The binder covers a mostly helical face of its target. At the center is a greasy patch of methionine, valine, isoleucine, leucine and phenylalanine, and around it lie glutamines and a few acidic side chains. A good partner has to fill the patch and also satisfy its polar rim.

The target is the ImpA N-terminal domain-containing protein from Pseudomonas, shown here as a sequence that may be one domain of it. The binder is a 90-residue minibinder. The structures and binding outcomes described here all come from a structure prediction model, and none has been measured.

Target sequence: MSEVEGLITRLQQCADGFRLGHDVEAAMTMVQLIEAAQAVIDSAAPEQRQDWEALLGLMFECQQGQNWLALADYLQYECVELLRCVGIR

Starting design, the first baseline: MKKKKKKKRREERRRERLKKRYKKEIDRLAEEVDKNGDLDPEDLDMIDELMEKAMYWVNKMQNPSDLLIALMYLKQLLMYIERIFRRRRR

Modelled complex:
Amino acid sequence: MSEVEGLITRLQQCADGFRLGHDVEAAMTMVQLIEAAQAVIDSAAPEQRQDWEALLGLMFECQQGQNWLALADYLQYECVELLRCVGIR
Amino acid sequence: MKKKKKKKRREERRRERLKKRYKKEIDRLAEEVDKNGDLDPEDLDMIDELMEKAMYWVNKMQNPSDLLIALMYLKQLLMYIERIFRRRRR
Repeated sequence: MSEVEGLITRLQQCADGFRLGHDVEAAMTMVQLIEAAQAVIDSAAPEQRQDWEALLGLMFECQQGQNWLALADYLQYECVELLRCVGIR
Repeated sequence: MKKKKKKKRREERRRERLKKRYKKEIDRLAEEVDKNGDLDPEDLDMIDELMEKAMYWVNKMQNPSDLLIALMYLKQLLMYIERIFRRRRR
């Protein structure tokens, strides 16, 4: 399993954690996964890096408002889709 | 071209002021934790890790995504400290 595929799996599991109400544990894991995703995105095209920055802003607002279900949606769908686009070669 | 360079320099100065502000906030939180010195070793380990992460990203802060990650770690730190203090009051 590639490093990006492993990250995608962990993001999906983190989103599941939020949906199960394990929001404290999931939120701590989330920031670690976002850090790992940033490292992957640092090598991406400028447009992909710009998309990531916008997505981070949306997820930060979810974190600030403790809107964990919306945050889970961003992790499972938008983050995963972006990482798959960066990983396709 | 000079217009973009002037705006970029103003943005850098704002970024440096934000770095100073958030470093002071992290230091203030560390001082507050020290005042409550009977915390469990596991709680202290987690607080130390979150402070190190928050400080790392504050010091690294070169673009908006770096700032956002720093703020996300700082938020987790604040939430964790609040949880500990709520637990101790019981």

In the starting model, helices 2 and 3 of the binder make the contacts. Helix 3 runs over the target's greasy center, with L68, L71 and M72 all meeting F60. Helix 2 places K53 and W57 beside the acidic E35 and M46 against M28. Each candidate below changes two binder residues at once and is compared with the best design so far.

The first candidate is K53M/Q76E. On helix 2, K53 forms a salt bridge with the target's E35. On helix 3, Q76 rests against A27 and V31 and hydrogen-bonds to Q63. Predicted affinity falls sharply, and the baseline stays. The model finds no reliable placement for this candidate, so its new contacts can't be read. One plausible factor is that methionine has no charge to offer E35, but the two replacements can't be separated.

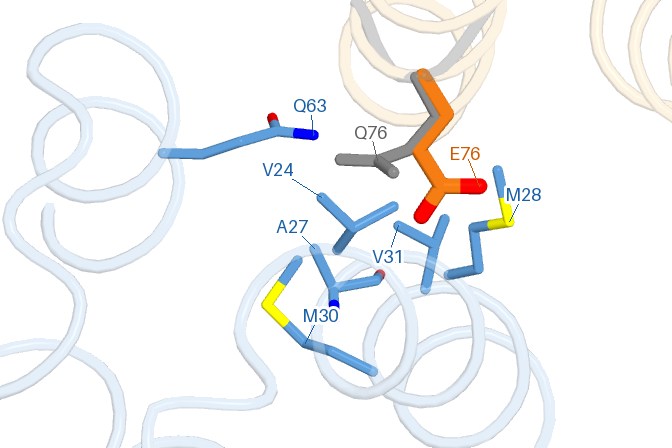
Q76E on helix 3, laid onto the earlier design's pose, with the old side chain in gray, the new one in orange and the target's V24, A27, M28, M30, V31 and Q63 in blue. These views use one predicted model apiece and draw its polar contacts as dashes; a bond that most other predictions lack is treated as absent in the text.

Next comes W57K/P64K. W57, on helix 2, lies against E35, while P64, near the start of helix 3, touches E53. The pair is predicted to diminish binding, so neither replacement is kept. K57 does form a salt bridge with E35, but K53 loses its own, and L68 no longer reaches G57. K64 still touches E53. The new lysine may simply compete with K53 for the same acid, giving up an aromatic surface for little gain in charge pairing.

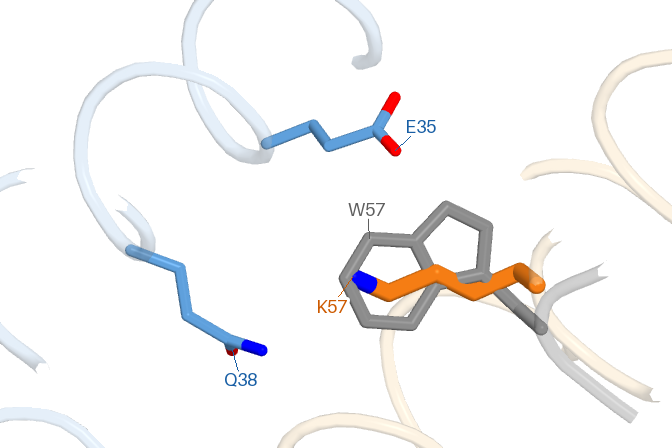
W57K on helix 2, beside the target's E35 and Q38.

M72F/K75L tests two neighbors on helix 3. M72 is buried among M30, V31, I34, F60 and Q63, and its backbone hydrogen-bonds to Q63. K75 lies along Q63 and Q64. Predicted affinity drops by a large margin, and the baseline is unchanged. F72 keeps most of the greasy contacts and adds M59, but it loses Q63 along with the backbone hydrogen bond. L75 keeps both glutamines and gains F60. The lost hydrogen bond may contribute, though the contacts don't fully explain so large a fall.

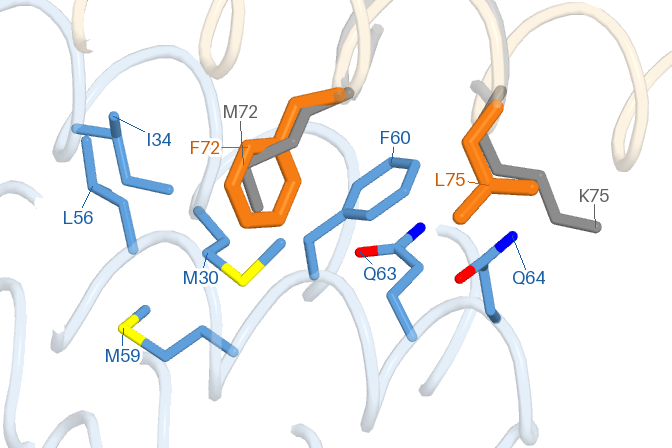
M72F and K75L on helix 3, with the target's M30, I34, L56, M59, F60, Q63 and Q64.

In L68I/Y73K, the first position is L68, which sits against L56, G57 and F60. The second is Y73, which touches V31 and hydrogen-bonds to E35. This candidate is also predicted to bind far more weakly, and it is set aside. I68 keeps only L56. K73 holds V31 and gains a salt bridge with E35, but K53 loses its own. Leucine and isoleucine are equally greasy, so the difference in shape may matter at position 68. The share owed to Y73K is unknown.

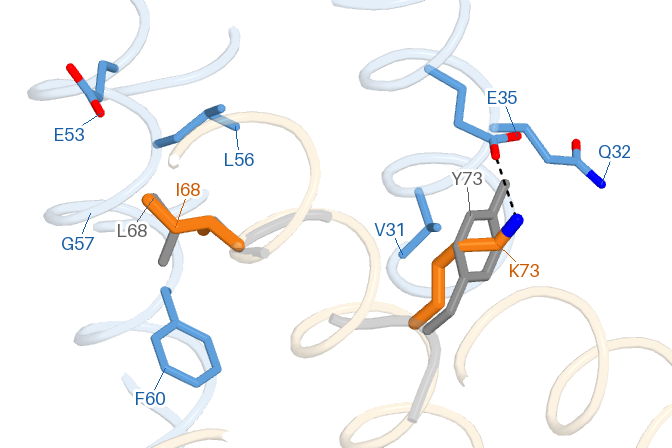
L68I and Y73K on helix 3, around the target's V31, Q32, E35, E53, L56, G57 and F60.

I69V/K75T returns to position 75, where K75 lies along Q63 and Q64, and trims I69, which touches I34 and Q38. This pair is predicted to boost binding, and both replacements are carried forward. V69 now only grazes I34, Q38 and L56. T75 stays on Q63 and hydrogen-bonds to Q64. Elsewhere, W57 gains a hydrogen bond to E35, D66 gains one to Q38, and Y73 makes closer contact with E35. A small polar side chain plausibly suits the glutamines, but the credit can't be divided between the two.

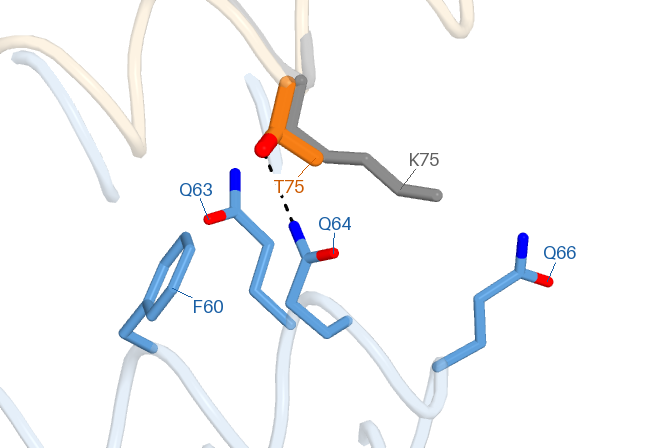
K75T on helix 3, facing the target's F60, Q63, Q64 and Q66.

With V69 and T75 in the baseline, S65A/L71G shrinks two more helix 3 residues. S65 sits at the fringe of Q38, W52, E53 and L56, and L71 presses on F60. Predicted affinity falls, and the baseline holds. A65 stays near Q38 and L56 only, while G71 has almost no contact left with F60. W57 also loses its hydrogen bond to E35. Glycine has no side chain to cover a phenylalanine, which is a likely part of the loss.

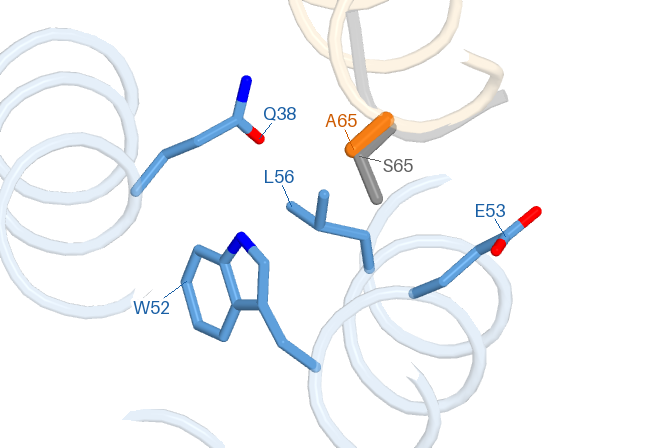
S65A on helix 3, near the target's Q38, W52, E53 and L56.

K53L/P64I puts greasy side chains at two positions near acids. K53 touches E35 and forms a salt bridge with it; P64 rests on E53. The prediction is much weaker binding, and the baseline goes on unchanged. L53 has no lasting contact with the target, whereas I64 still touches E53. W57's hydrogen bond to E35 disappears as well. Losing the positive charge opposite E35 is a reasonable suspect, though P64I came along with it.

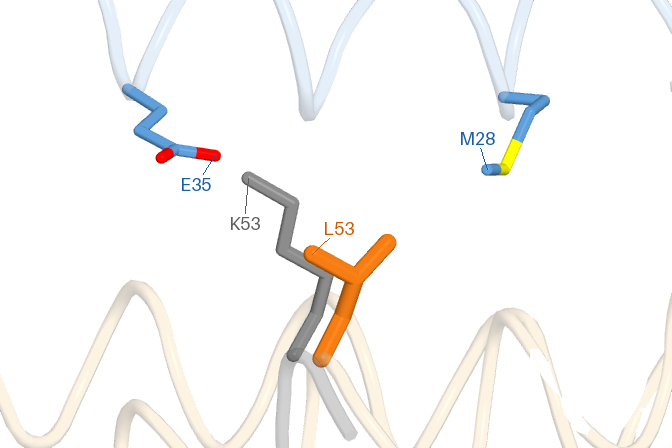
K53L on helix 2, near the target's M28 and E35.

E49F/Y73F brings in two phenylalanines. E49, on helix 2, only brushes Q32. Y73 touches V31 and E35 and hydrogen-bonds to E35. Predicted affinity rises, and both replacements join the baseline. F49 now lies firmly against Q32. F73 keeps V31 and E35 but gives up the hydrogen bond, and M72 loses its contact with V31. The larger aromatic surface at position 49 may outweigh the lost hydrogen bond, though neither replacement was tried alone.

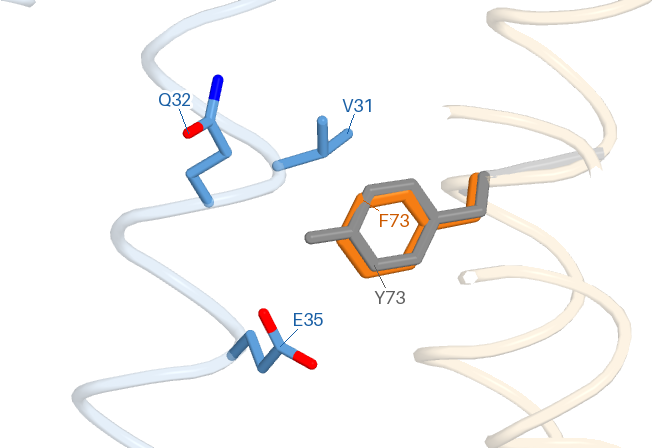
Y73F on helix 3, with the target's V31, Q32 and E35.

E12R/M46N starts from that improved baseline. E12 is on helix 1 and has no lasting contact with the target; M46, on helix 2, touches M28. Predicted affinity hardly moves, so the baseline is kept. R12 remains out of contact, and N46 still meets M28. V69 gains L56 while Q76 loses its hydrogen bond to Q63. The contact with M28 apparently doesn't depend on a greasy side chain at position 46.

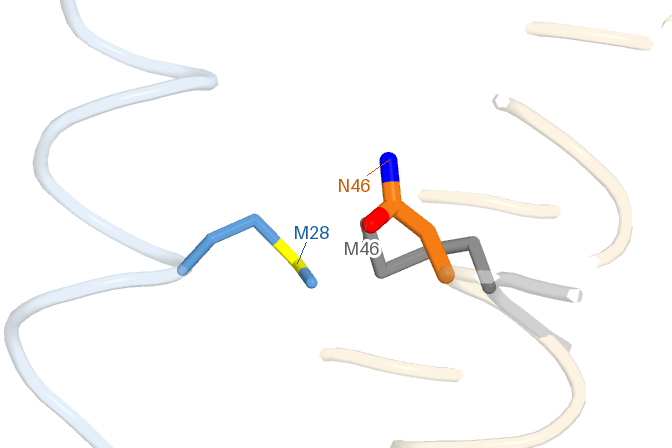
M46N on helix 2, against the target's M28.

F49Y/K53I changes two helix 2 residues. F49 lies on Q32, and K53 pairs with E35 through contact and a salt bridge. The candidate is predicted to bind far less well and is dropped. Y49 still covers Q32, but I53 only skims E35 and the salt bridge is gone. S65 gains a hydrogen bond to Q38, which evidently doesn't compensate. Again the missing positive charge is the simplest suspect, with the added hydroxyl at position 49 not ruled out.

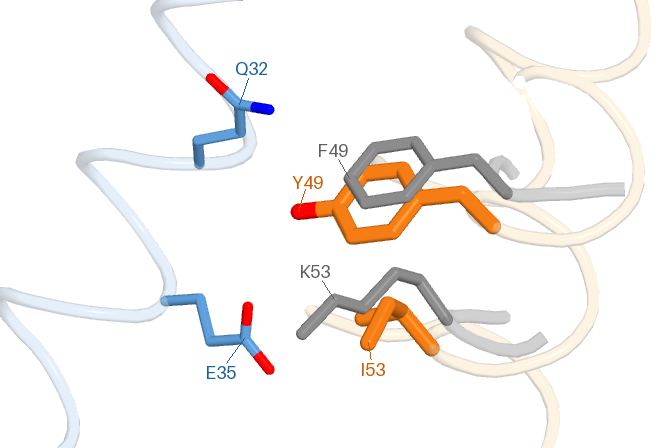
F49Y and K53I on helix 2, facing the target's Q32 and E35.

D66E/M72I works on helix 3. D66 hydrogen-bonds to Q38. M72 touches M30, I34, M59, F60 and Q63, and its backbone hydrogen-bonds to Q63. Predicted binding is about level with the baseline, which therefore stays. E66 loses Q38 and sits near the like-charged D42. I72 gives up M30 and M59 but keeps I34, F60, Q63 and the backbone hydrogen bond. New contacts from S65 to Q38 and V69 to L56 may help offset the losses.

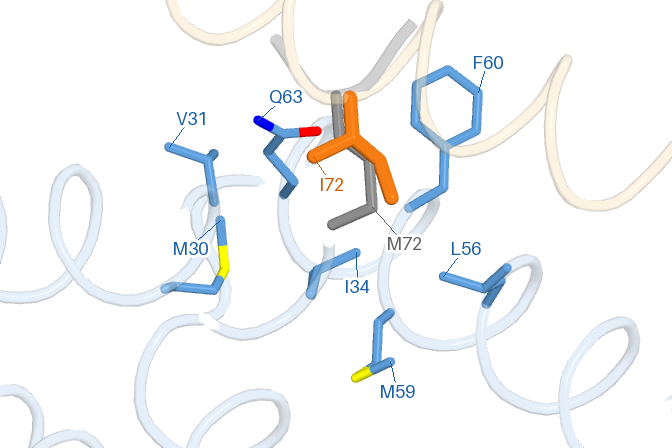
M72I on helix 3, among the target's M30, V31, I34, L56, M59, F60 and Q63.

M61A/S65A trims M61, a loop residue with no lasting target contact, and S65, which grazes Q38, W52, E53 and L56. The predicted change is negligible, and the baseline remains. A61 is still clear of the target, and A65 grazes the same four residues as before. With contacts this light, losing a hydroxyl at position 65 seems to cost little.

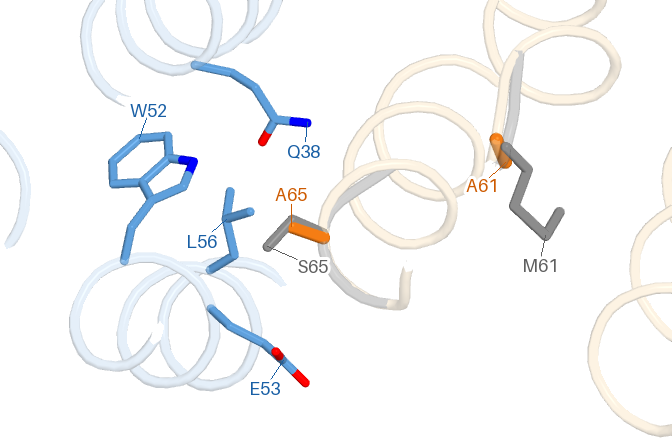
S65A with M61A, showing the target's Q38, W52, E53 and L56.

P64E/Q76G pairs a charge with a deletion of side chain. P64 touches E53, and Q76 lies on A27 and V31 with a hydrogen bond to Q63. Predicted affinity stays roughly where it was, and nothing is carried forward. E64 remains against E53 despite the like charge. G76 merely skirts M28 and Q63. V69 picks up L56 and Y80 picks up V24, while M79 loses Q66. The gains nearby may make up for the missing glutamine side chain.

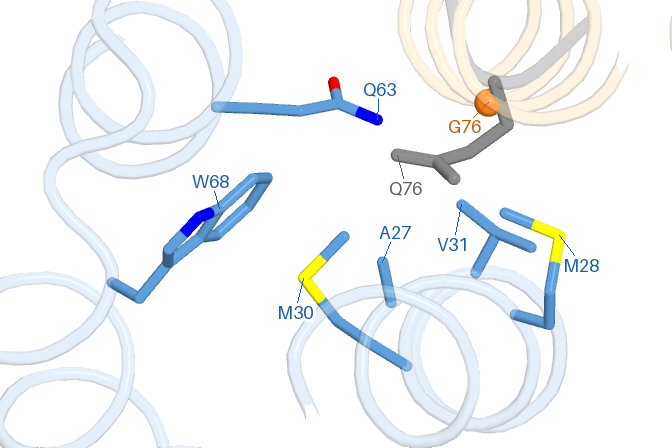
Q76G on helix 3, near the target's A27, M28, M30, V31, Q63 and W68.

M72I/R83Y revisits position 72, where M72 has the same contacts as before, and adds R83, which touches V24 near the end of helix 3. The result is predicted to be nearly even with the baseline, which isn't replaced. I72 sits among V31, I34, F60 and Q63 and keeps the backbone hydrogen bond. Y83 still covers V24. L68 exchanges F60 for E53, and Q76 loses its hydrogen bond to Q63, while S65 gains one to Q38 and V69 reaches L56. Isoleucine is greasy enough to serve at this buried spot, it seems.

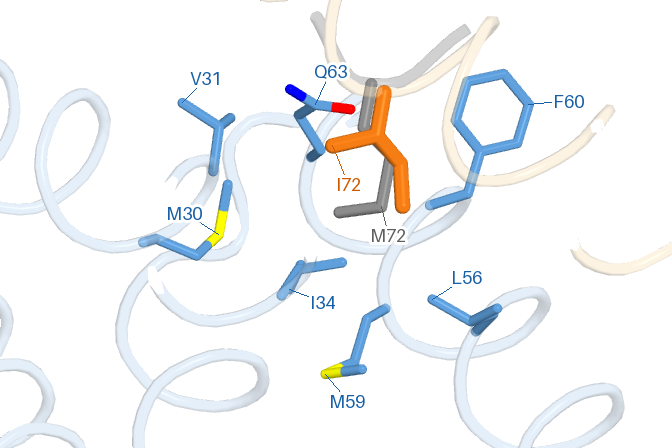
M72I on helix 3 in the second pairing, with the target's M30, V31, I34, L56, M59, F60 and Q63.

K53E/L68F reverses a charge and enlarges a greasy side chain. K53 forms its salt bridge with E35, and L68 lies on L56, G57 and F60. Predicted affinity falls steeply, and the baseline survives. No dependable placement emerges, so the new contacts are unknown. A glutamate facing E35 would be expected to repel it, but the effect of the bulkier F68 can't be told apart.

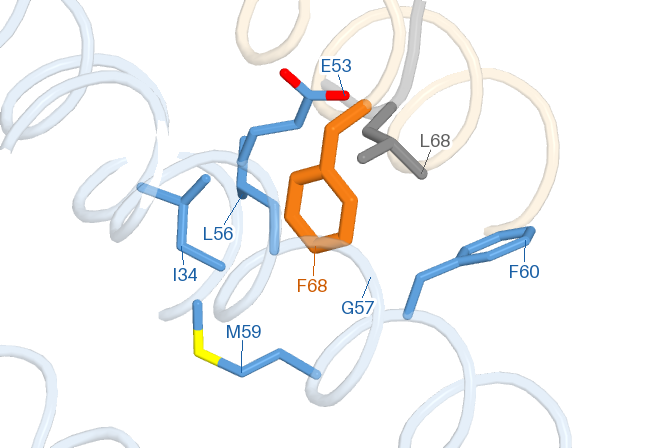
L68F on helix 3, laid onto the earlier design's pose, with the target's I34, E53, L56, G57, M59 and F60.

E16A/S65A joins E16, a helix 1 residue with no lasting target contact, to S65 at the fringe of Q38, W52, E53 and L56. Predicted affinity is essentially unchanged, and the baseline stands. A16 stays out of contact, A65 keeps the same light touches, and V69 gains L56. Neither position appears to carry much of the interface.

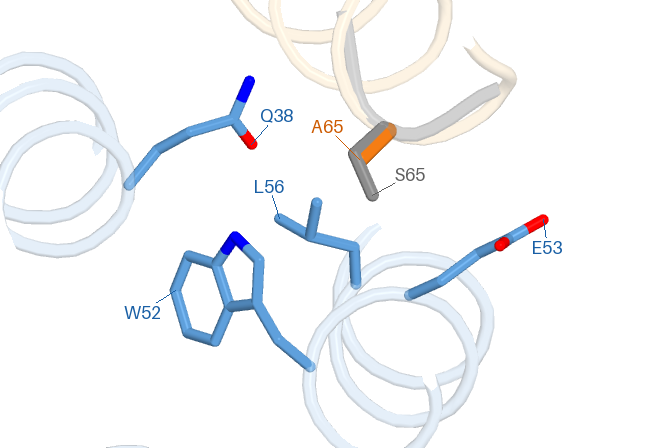
S65A on helix 3 in its pairing with E16A, near the target's Q38, W52, E53 and L56.

D66F/Q76F places two aromatics on helix 3. D66 hydrogen-bonds to Q38; Q76 touches A27 and V31 and hydrogen-bonds to Q63. The candidate is predicted to diminish binding greatly, and the baseline is retained. The model gives no trustworthy pose to read. Both replacements remove polar groups from beside glutamines and add bulk, either of which could hurt.

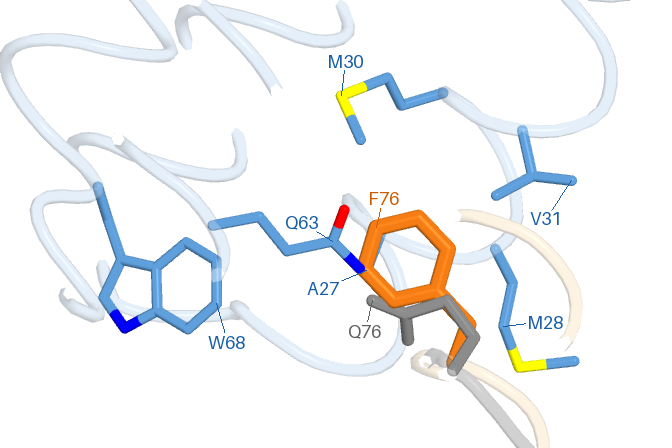
Q76F on helix 3, beside the target's A27, M28, M30, V31, Q63 and W68.

L50R/L71F alters L50, which touches M28 from helix 2, and L71, which covers F60 from helix 3. Predicted affinity collapses, and the baseline is left as it is. Once more the pose is too uncertain to give contacts. A charged arginine is a poor match for greasy M28, though F71 may share the blame.

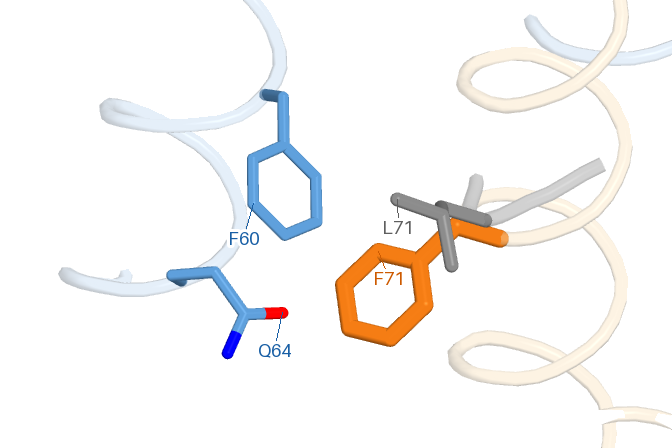
L71F on helix 3, near the target's F60 and Q64.

The best design overall is therefore the starting sequence with I69V, K75T, E49F and Y73F. It is predicted to bind better than the start, and the model is confident in its interface.

Final design: MKKKKKKKRREERRRERLKKRYKKEIDRLAEEVDKNGDLDPEDLDMIDFLMEKAMYWVNKMQNPSDLLVALMFLTQLLMYIERIFRRRRR

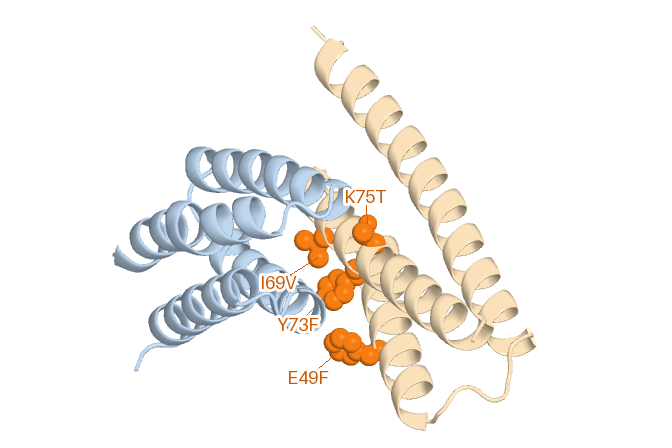
The whole final complex, target in pale blue and binder in pale orange, with the side chains that differ from the start as orange spheres.

What the predictions favor is a greasy core with a carefully matched polar edge. Position 53 should stay a lysine for the target's E35: methionine, leucine, isoleucine and glutamate all came with large predicted losses, though always alongside a second replacement. Leucines at 68 and 71 are the safest cover for L56, G57 and F60, since every change there accompanied a predicted loss. Position 72 wants a greasy side chain that leaves its backbone hydrogen bond to Q63 intact; methionine and isoleucine both do so.

Around this core, phenylalanine at 49 and 73 suits Q32, V31 and E35, and threonine at 75 suits Q63 and Q64, each with credit shared with a partner. Position 76 seems to accept glutamine or even glycine, while glutamate and phenylalanine appeared only in candidates that fared badly. Positions 12, 16, 46, 61 and 65 look forgiving. The main things to avoid are removing or reversing the charge at 53, putting a charge against M28 at position 50, and reshaping the leucines over F60.